# Side-chain swaps in a helical minibinder against fungal cytidine deaminase

The starting design was a 77-residue helical minibinder modelled against a fungal cytidine deaminase. All structures and binding outcomes described here were computed predictions rather than measurements.

Target sequence: MEDSDEEEEKRGRGTGPYSKFRVGCAVLTRDGRYVQGANIENAAYPVGLCAERVALSTAAVEGARPGDIRAVAIAADASTPTSPCGMCRQFINEFATATTPIIMFDKEGKWVVMTVEQLLPMGFGPDQLRRSDDAAAAMRD

Starting design: DKKERIEKIIKNLNEFAKEVEKNLKDEEYKNEVKAIAKKASKRLKKMADSDDDGFIFLLMAIIFLKIGEYLLDELEQ

Predicted complex (target, then binder):
């Protein structure tokens, strides 16, 4: 059975039973799909999943590859636009490009737009790993 | 109050849409952004009268992403 946008809206997606802090995320893939995620809390708080990683993991399982994320939007129950944590910045960096816009909103809709490069300057990603592997291979001979 | 918060969200949504419109050269794309913002404002107003606030941030994320899509360089070739 196919879910509709209307049914997704009705179900409520936040799983913040402990803190009641809610975050929503949507990512746009290069093939034009919108993939959503919400934060998933755990009783052991450090085990919880950020909305960003839920959305990106879902996109990856559905076929997204590095470079396929064109834009990211994040809305949080906070009094200022909430930026992704360091692990989420690295996760975004894997699938997006340096110029991909990250659009952040607070609970009242105030916004900030930054690029992946602004959020994670000199980030480590697929290109950096390939360059490292090439250098190591050249030195072996 | 949730109703007041949603009105602030709508205000900021419209400000975001106007900022995106400034960067567009094509009048048709500007009209598309306006239409998305108008439709989104109506959906948010309906939510103000609802008990279901569990997906407000998901809804905000998707709405702002649909408008923010017009920030991508390939639309301005």
């Amino acid at each position: 059975m196919e879910d509709s946008d209307e049914e997704e809206e009705k179900r409520g997606r936040g799983t913040g039973p402990y803190s009641k802090f809610r975050v929503g995320c949507a990512v746009l893939t290069r093939d034009g799909r919108y993939v959503q995620g919400a934060n998933i809390e755990n009783a052991a708080y450090p085990v919880g999943l950020c909305a960003e990683r839920v959305a990106l993991s879902t996109a990856a399982v559905e076929g997204a590859r590095p470079g396929d994320i064109r834009a990211v939007a994040i809305a949080a129950d906070a009094s200022t636009p909430t930026s992704p944590c360091g692990m989420c910045r690295q996760f975004i960096n894997e699938f997006a490009t340096a110029t991909t816009p990250i659009i952040m909103f607070d609970k009242e809709g105030k916004w900030v737009v930054m690029t992946v490069e602004q959020l994670l300057p000199m980030g480590f990603g697929p290109d950096q790993l390939r360059r490292s592997d090439d250098a190591a291979a050249a030195m072996r001979d | 109050d949730k109703k007041e918060r949603i009105e602030k969200i709508i205000k900021n949504l419209n400000e975001f849409a106007k900022e995106v419109e400034k960067n567009l050269k094509d009048e048709e794309y500007k009209n598309e952004v306006k239409a998305i913002a108008k439709k989104a404002s109506k959906r948010l107003k309906k939510m103000a009268d609802s008990d279901d606030d569990g997906f407000i941030f998901l809804l905000m994320a998707i709405i702002f992403l649909k408008i923010g899509e017009y920030l991508l360089d390939e639309l301005e070739q």

The binder's third helix lay across the target's strands, with F57, L58, A61, F64 and L65 facing a largely nonpolar surface and E69 and L72 reaching toward target Y34 and R70. Its first helix ran along target E108 to W111, while R43 on the second paired with target E9. Each step applied swaps to the binder that was best so far, called the working design.

## Step 1. R43K/A61Y/L65Y

Binder R43 formed a salt bridge with target E9, A61 touched target C25 and A73, and L65 nestled among target A26–L28, Y34 and A71–A73. R43K/A61Y/L65Y was predicted to weaken binding greatly. Both tyrosines hydrogen-bonded to the target backbone, but K43 made no lasting contact and binder D53 and F57 lost target R22. Two bulky rings may have kept the helix from seating properly.

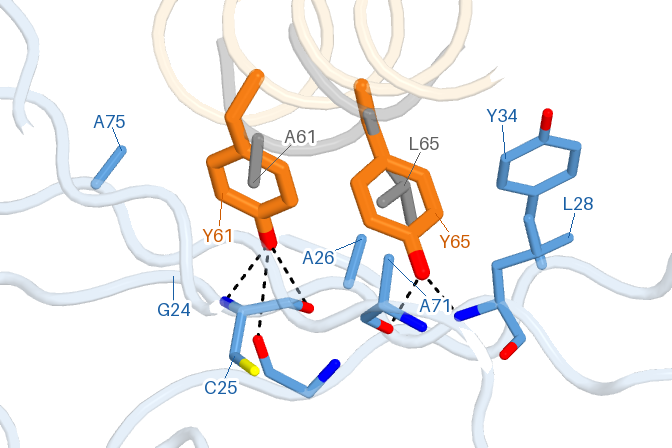
Binder L65Y and A61Y near target C25, L28 and A71, with old side chains gray, new ones orange and target residues blue. Dashes in these pictures mark polar contacts in a single prediction; the text goes by what most predictions agree on, which may be fewer bonds.

## Step 2. I9K/L71V

Binder I9 rested on target E108, with a hydrogen bond between their backbones, and L71 grazed target V113. Predicted affinity of the I9K/L71V variant fell far below that of the working design. No reliable pose emerged. Lysine might seem suited to a neighboring glutamate, but isoleucine's nonpolar bulk may have mattered more.

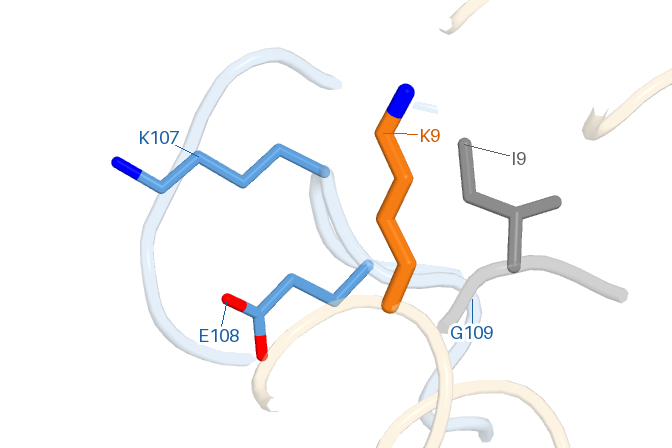
Binder I9K, overlaid on the earlier pose, beside target K107, E108 and G109.

## Step 3. E15D/E69D/L72I

Binder E15 lay against target W111, E69 touched target L28 and hydrogen-bonded to Y34, and L72 covered target R70 and P101. Introducing E15D/E69D/L72I lowered predicted binding sharply. D15 scarcely reached the tryptophan, D69 exchanged the hydrogen bond for a salt bridge to target R70, and I72 lost the proline. Shorter reach probably cost more than the new charge pairing returned.

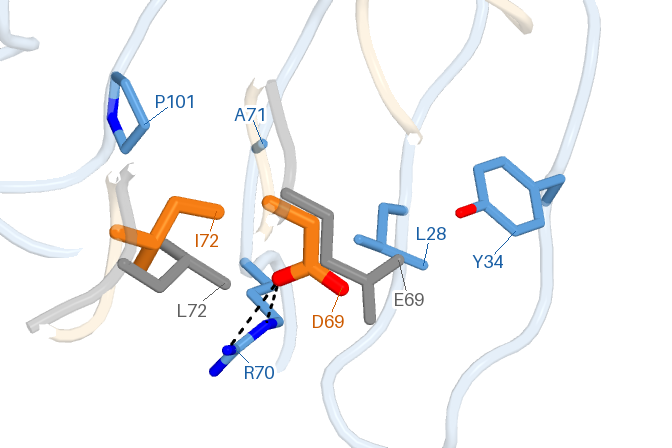
Binder E69D and L72I near target L28, Y34, R70 and P101.

## Step 4. L65Y/L71D

Binder L65 filled the nonpolar patch around target A26, L28 and A73, while L71 lay at the fringe near target V113. If tested, L65Y/L71D would be expected to finish far behind the working design. The variant could not be placed with confidence. Tyrosine may again have crowded the patch, although aspartate, a poor helix former, could also have contributed.

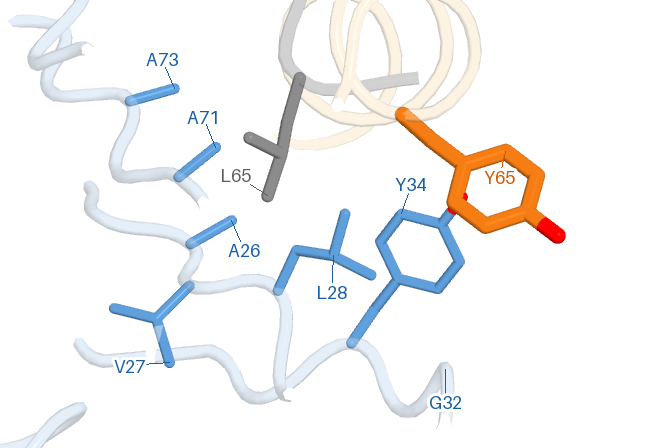
Binder L65Y, overlaid on the earlier pose, among target A26, L28, Y34 and A73.

## Step 5. N12L/L72E

Binder N12 hydrogen-bonded to the backbone of target E108, and L72 leaned on target R70 and P101. The N12L/L72E variant showed greatly reduced predicted binding. Its position on the target was unresolved. Leucine cannot supply asparagine's side-chain hydrogen bond, and glutamate is a poor cover for proline, so either swap could have been responsible.

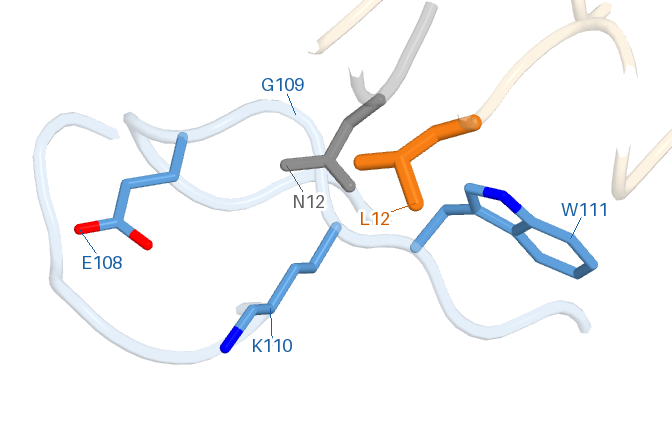
Binder N12L beside target E108, G109, K110 and W111.

## Step 6. I9K/L65W

Binder I9 adjoined target E108, and L65 sat between target Y34 and A73. I9K/L65W was predicted to weaken binding severely. Again there was no dependable pose. Tryptophan was plausibly too large for the leucine site, but I9K had already accompanied a similar result.

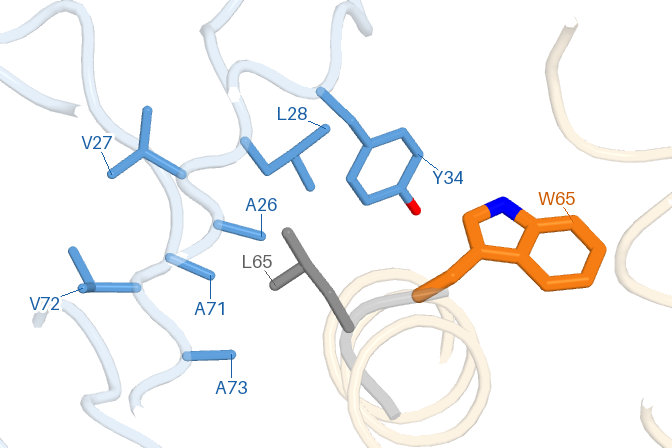
Binder L65W with target A26, L28, Y34 and A73.

## Step 7. R5F/F64Y

Binder R5 brushed target K107 and E108, and F64 lay against target F105. Predicted affinity of the R5F/F64Y variant roughly matched that of the working design. F5 rested on target K107, while Y64 added contact with target W111 and a hydrogen bond to the G109 backbone. These gains may have been offset by loss of binder I9's backbone hydrogen bond and of F16's contact with target I103.

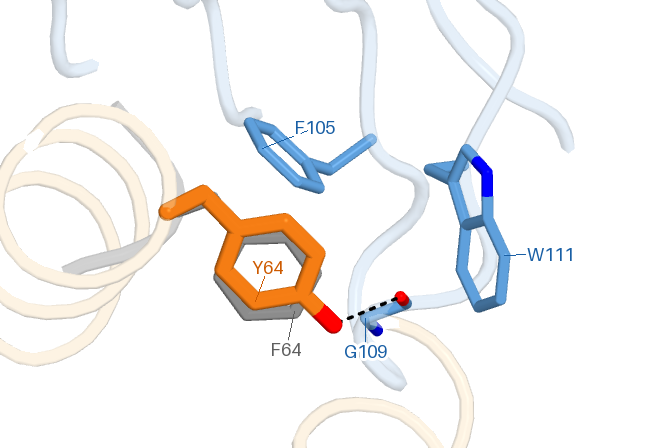
Binder F64Y near target F105, G109 and W111.

## Step 8. G54D/F64Y

Binder G54 skimmed target R13, G14 and R22, and F64 contacted target F105. Introducing G54D/F64Y raised predicted binding, and the variant became the working design. D54 formed a salt bridge with target R22, while Y64 met target I103 and W111 and again bonded to the G109 backbone. Binder N12 gained a backbone hydrogen bond to target W111, and R43 lost its salt bridge. Tyrosine probably suited a site offering both nonpolar surface and a polar partner, though neither swap was tried alone.

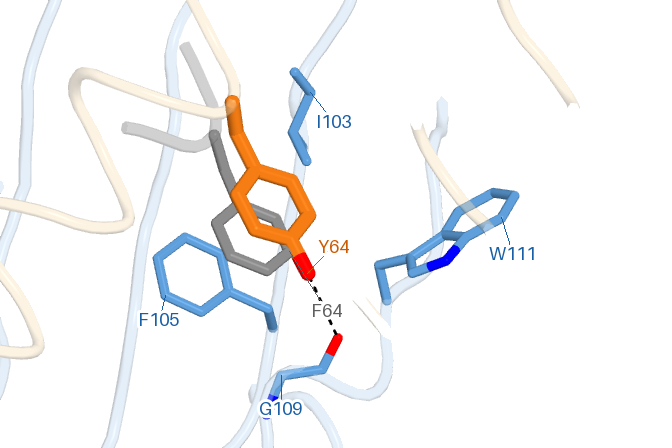
Binder F64Y among target I103, F105, G109 and W111.

## Step 9. E15Q/L65Q/E69Q

Binder E15 now only grazed target W111, L65 occupied its nonpolar patch, and E69 engaged target L28, Y34 and R70. If tested, E15Q/L65Q/E69Q would be expected to trail the working design by a wide margin. Q15 had no stable contact, Q69 lost the salt bridge, and Q65 bonded to the backbone of target A26 and A71 but lost V27, L28 and V72. The hydrogen bonds apparently could not replace close nonpolar packing and charge pairing.

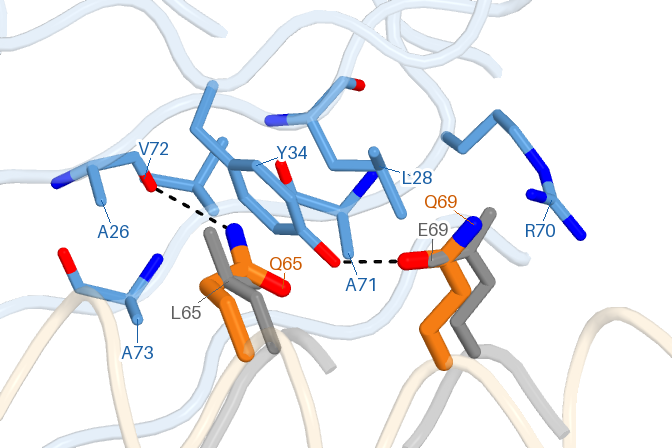
Binder L65Q and E69Q near target A26, Y34, R70 and A71.

## Step 10. F16Q/I62R

Binder F16 packed against target I103 and W111, and I62 against target Y34. The F16Q/I62R variant showed much lower predicted binding. Q16 hydrogen-bonded to target G109 and W111 but left I103, while R62 abandoned the tyrosine for salt bridges with target D5 and E8. Polar links again seemed a poor exchange for hydrophobic contact.

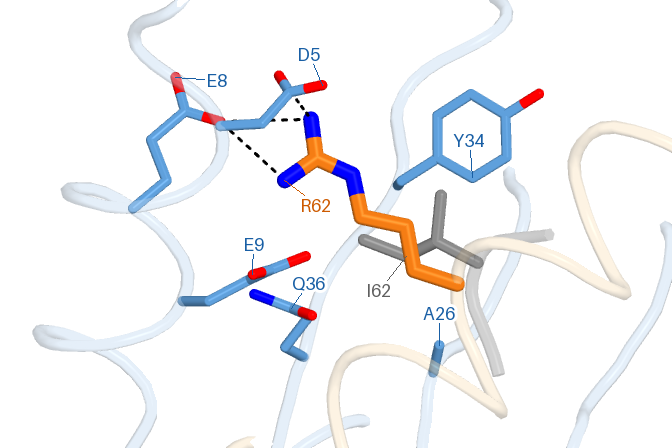
Binder I62R near target D5, E8, Y34 and Q36.

## Step 11. I62Q/Y64L

Binder I62 touched target Y34, and Y64 contacted target I103, W111 and the G109 backbone. I62Q/Y64L was predicted to weaken binding. Q62 made only glancing contacts, and L64 settled against target A73, I103 and F105. Losing the hydroxyl's hydrogen bond and the contacts with both target Y34 and W111 may explain the decline.

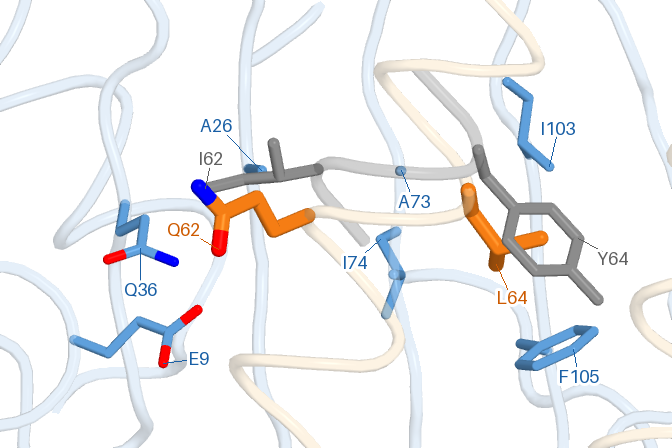
Binder Y64L and I62Q near target Q36, A73, I103 and F105.

## Step 12. I9K/L58Y/A61F

Binder I9 bordered target E108, L58 lay over target G24 and Q36, and A61 touched target F105. For the I9K/L58Y/A61F variant, predicted affinity dropped far below that of the working design. No convincing pose was found. The added rings may have crowded the strands, but I9K prevented any clear attribution.

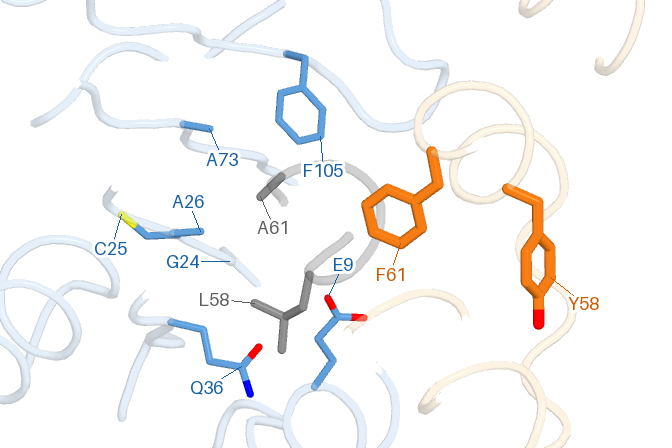
Binder L58Y and A61F, overlaid on the earlier pose, near target G24, Q36 and F105.

## Step 13. F16V/L58K/A61L

Binder F16 covered target I103 and W111, L58 met target G24 and Q36, and A61 faced target F105. Introducing F16V/L58K/A61L lowered predicted binding steeply. The complex had no trustworthy arrangement. Valine may have been too short to replace the ring, and lysine brought charge to a packing position.

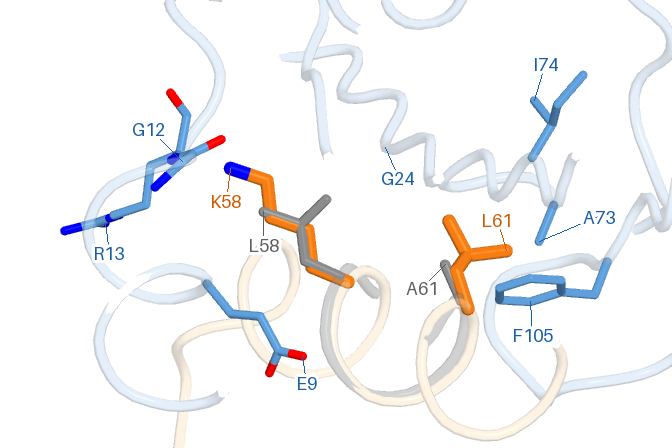
Binder A61L and L58K, overlaid on the earlier pose, near target G24, A73 and F105.

## Step 14. R43M/A61L

Binder R43 no longer had a steady partner, and A61 contacted target F105. If tested, R43M/A61L would be expected to come out about level with the working design, which was retained. M43 stayed unengaged, while L61 spread across target G24–A26, A73, A75 and F105. Backbone hydrogen bonds from binder I9 and N12 were lost, perhaps cancelling that gain. A61L was therefore unlikely to explain the preceding step by itself.

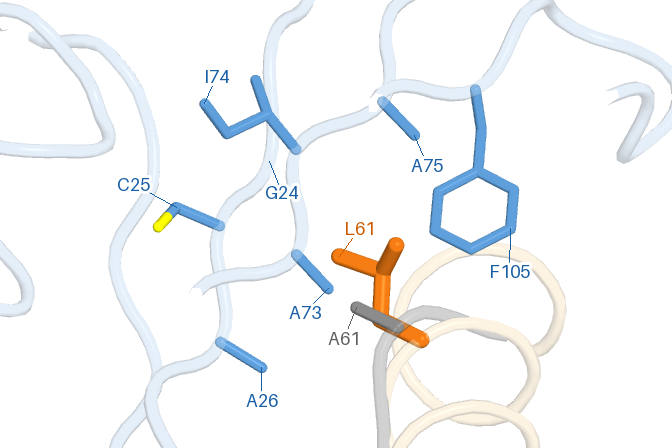
Binder A61L among target G24, A26, A73, A75 and F105.

## Step 15. L58V/K66N/L72F

Binder L58 rested on target G24 and Q36, K66 on target Y34, and L72 on target R70 and P101. The L58V/K66N/L72F variant showed a large reduction in predicted binding. V58 kept its partners, N66 hydrogen-bonded to the tyrosine, and F72 shifted from target R70 to A71. Binder R5 also approached the like-charged target R22, but the contacts did not clearly explain so large a loss.

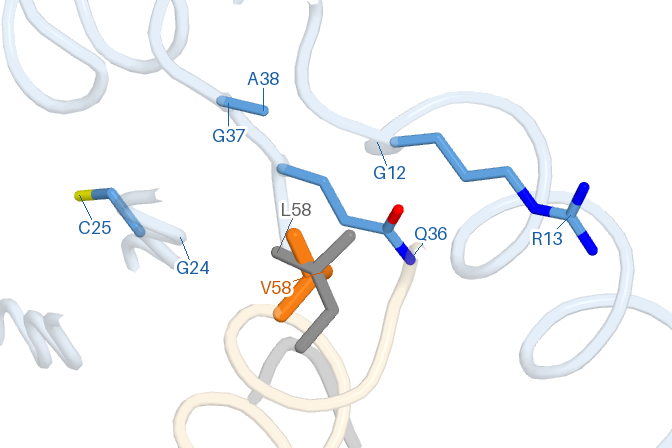
Binder L58V near target G24, C25 and Q36.

## Step 16. F55S/M60I

Binder F55 barely reached target E9, and M60 leaned on target F105. F55S/M60I was predicted to have essentially no effect on binding and was not kept. S55 made no lasting contact, and I60 preserved the packing on target F105. The ring at position 55 thus appeared dispensable.

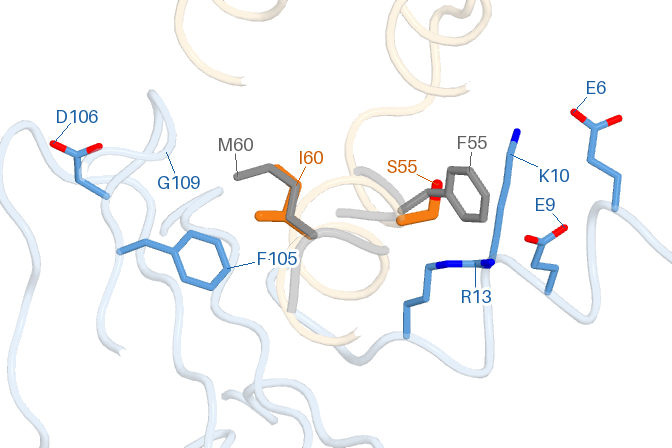
Binder M60I and F55S near target E9 and F105.

## Step 17. L13I/F55A/M60L

Binder L13 had no steady target contact, F55 grazed target E9, and M60 touched target F105. Predicted affinity of the L13I/F55A/M60L variant rose above that of the working design, which it replaced. I13 and A55 stayed clear of the target, L60 retained target F105, and binder L58 gained target V23, although D54 lost its salt bridge. These small changes left the gain largely unexplained; alanine and leucine favor helices and may have steadied the third one.

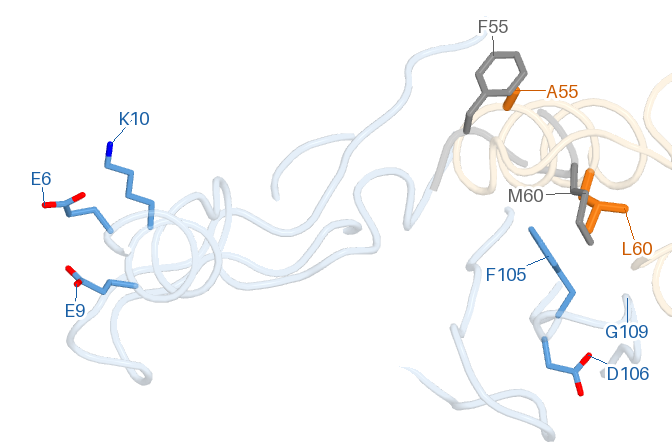
Binder M60L and F55A near target E9 and F105.

## Step 18. E19K/A48E/L58A

Binder E19 touched target W111, A48 had no regular partner, and L58 packed against target V23 and Q36. Introducing E19K/A48E/L58A lowered predicted binding greatly. K19 kept the tryptophan and E48 remained unengaged, but A58 touched only target G12 and the binder shifted. Removing leucine's bulk was the likeliest cause, and new salt bridges elsewhere did not compensate.

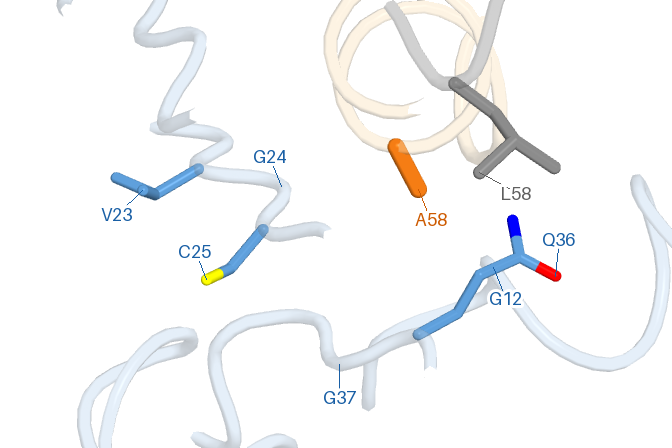
Binder L58A near target G12, V23 and Q36.

## Step 19. K8G/D54N/G68E

Binder K8 formed a salt bridge with target E108, D54 skimmed target F21–V23, and G68 lay loosely by target P101 and I103. If tested, K8G/D54N/G68E would be expected to finish roughly even with the working design, which stayed in place. G8 lost the salt bridge, N54 remained peripheral, and E68 packed against target P101 and I103. The loss and gain may have balanced, or both may have been minor.

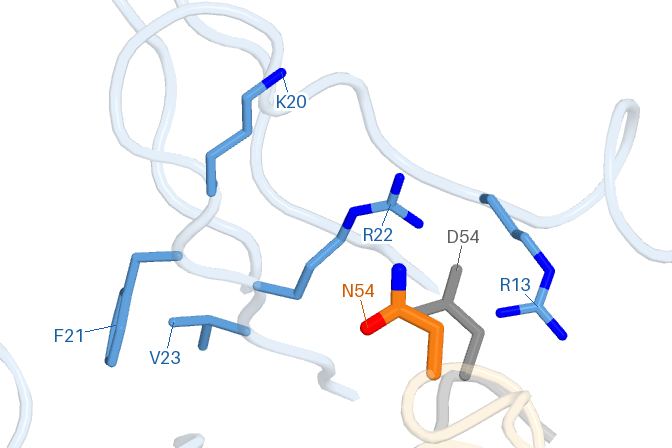
Binder D54N near target F21, R22 and V23.

## The final design

The best design came from step 17 and carried L13I/G54D/F55A/M60L/F64Y. It had a confidently modelled interface and was predicted to bind far better than the starting design.

Final design: DKKERIEKIIKNINEFAKEVEKNLKDEEYKNEVKAIAKKASKRLKKMADSDDDDAIFLLLAIIYLKIGEYLLDELEQ

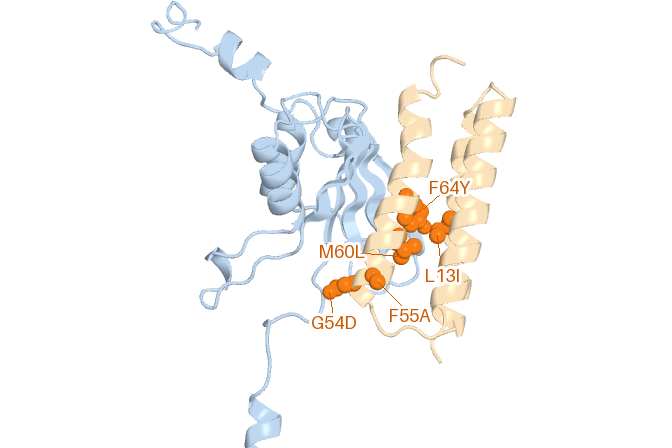
The final complex, with the target pale blue, the binder pale orange and side chains that differ from the start as orange spheres.

## What the predictions favor

The predictions favored a helix laying medium-sized nonpolar side chains across the target's strands. Binder L65 sat centrally among target A26, L28, Y34 and A73, flanked by L58 on target V23 and Q36, I62 on target Y34, and L72 on target R70 and P101. Every variant altering these positions lost predicted binding, although each carried other swaps too. Position 61 accepted alanine or leucine, and position 60 methionine, isoleucine or leucine, all against target F105.

Around target I103 and W111, the preferred binder residues were aromatic: F16, and Y64 with its hydrogen bond to the target G109 backbone. Binder I9 and N12 held the target E108 loop, and E69 paired with target R70. Binder positions 8, 43, 54 and 55 appeared more forgiving.

The changes to avoid were large rings at binder positions 58 and 65, shortening L58, lysine at position 9, and polar replacements for the main packing residues. Extra salt bridges and hydrogen bonds repeatedly failed to rescue predicted binding when nonpolar contact was given up.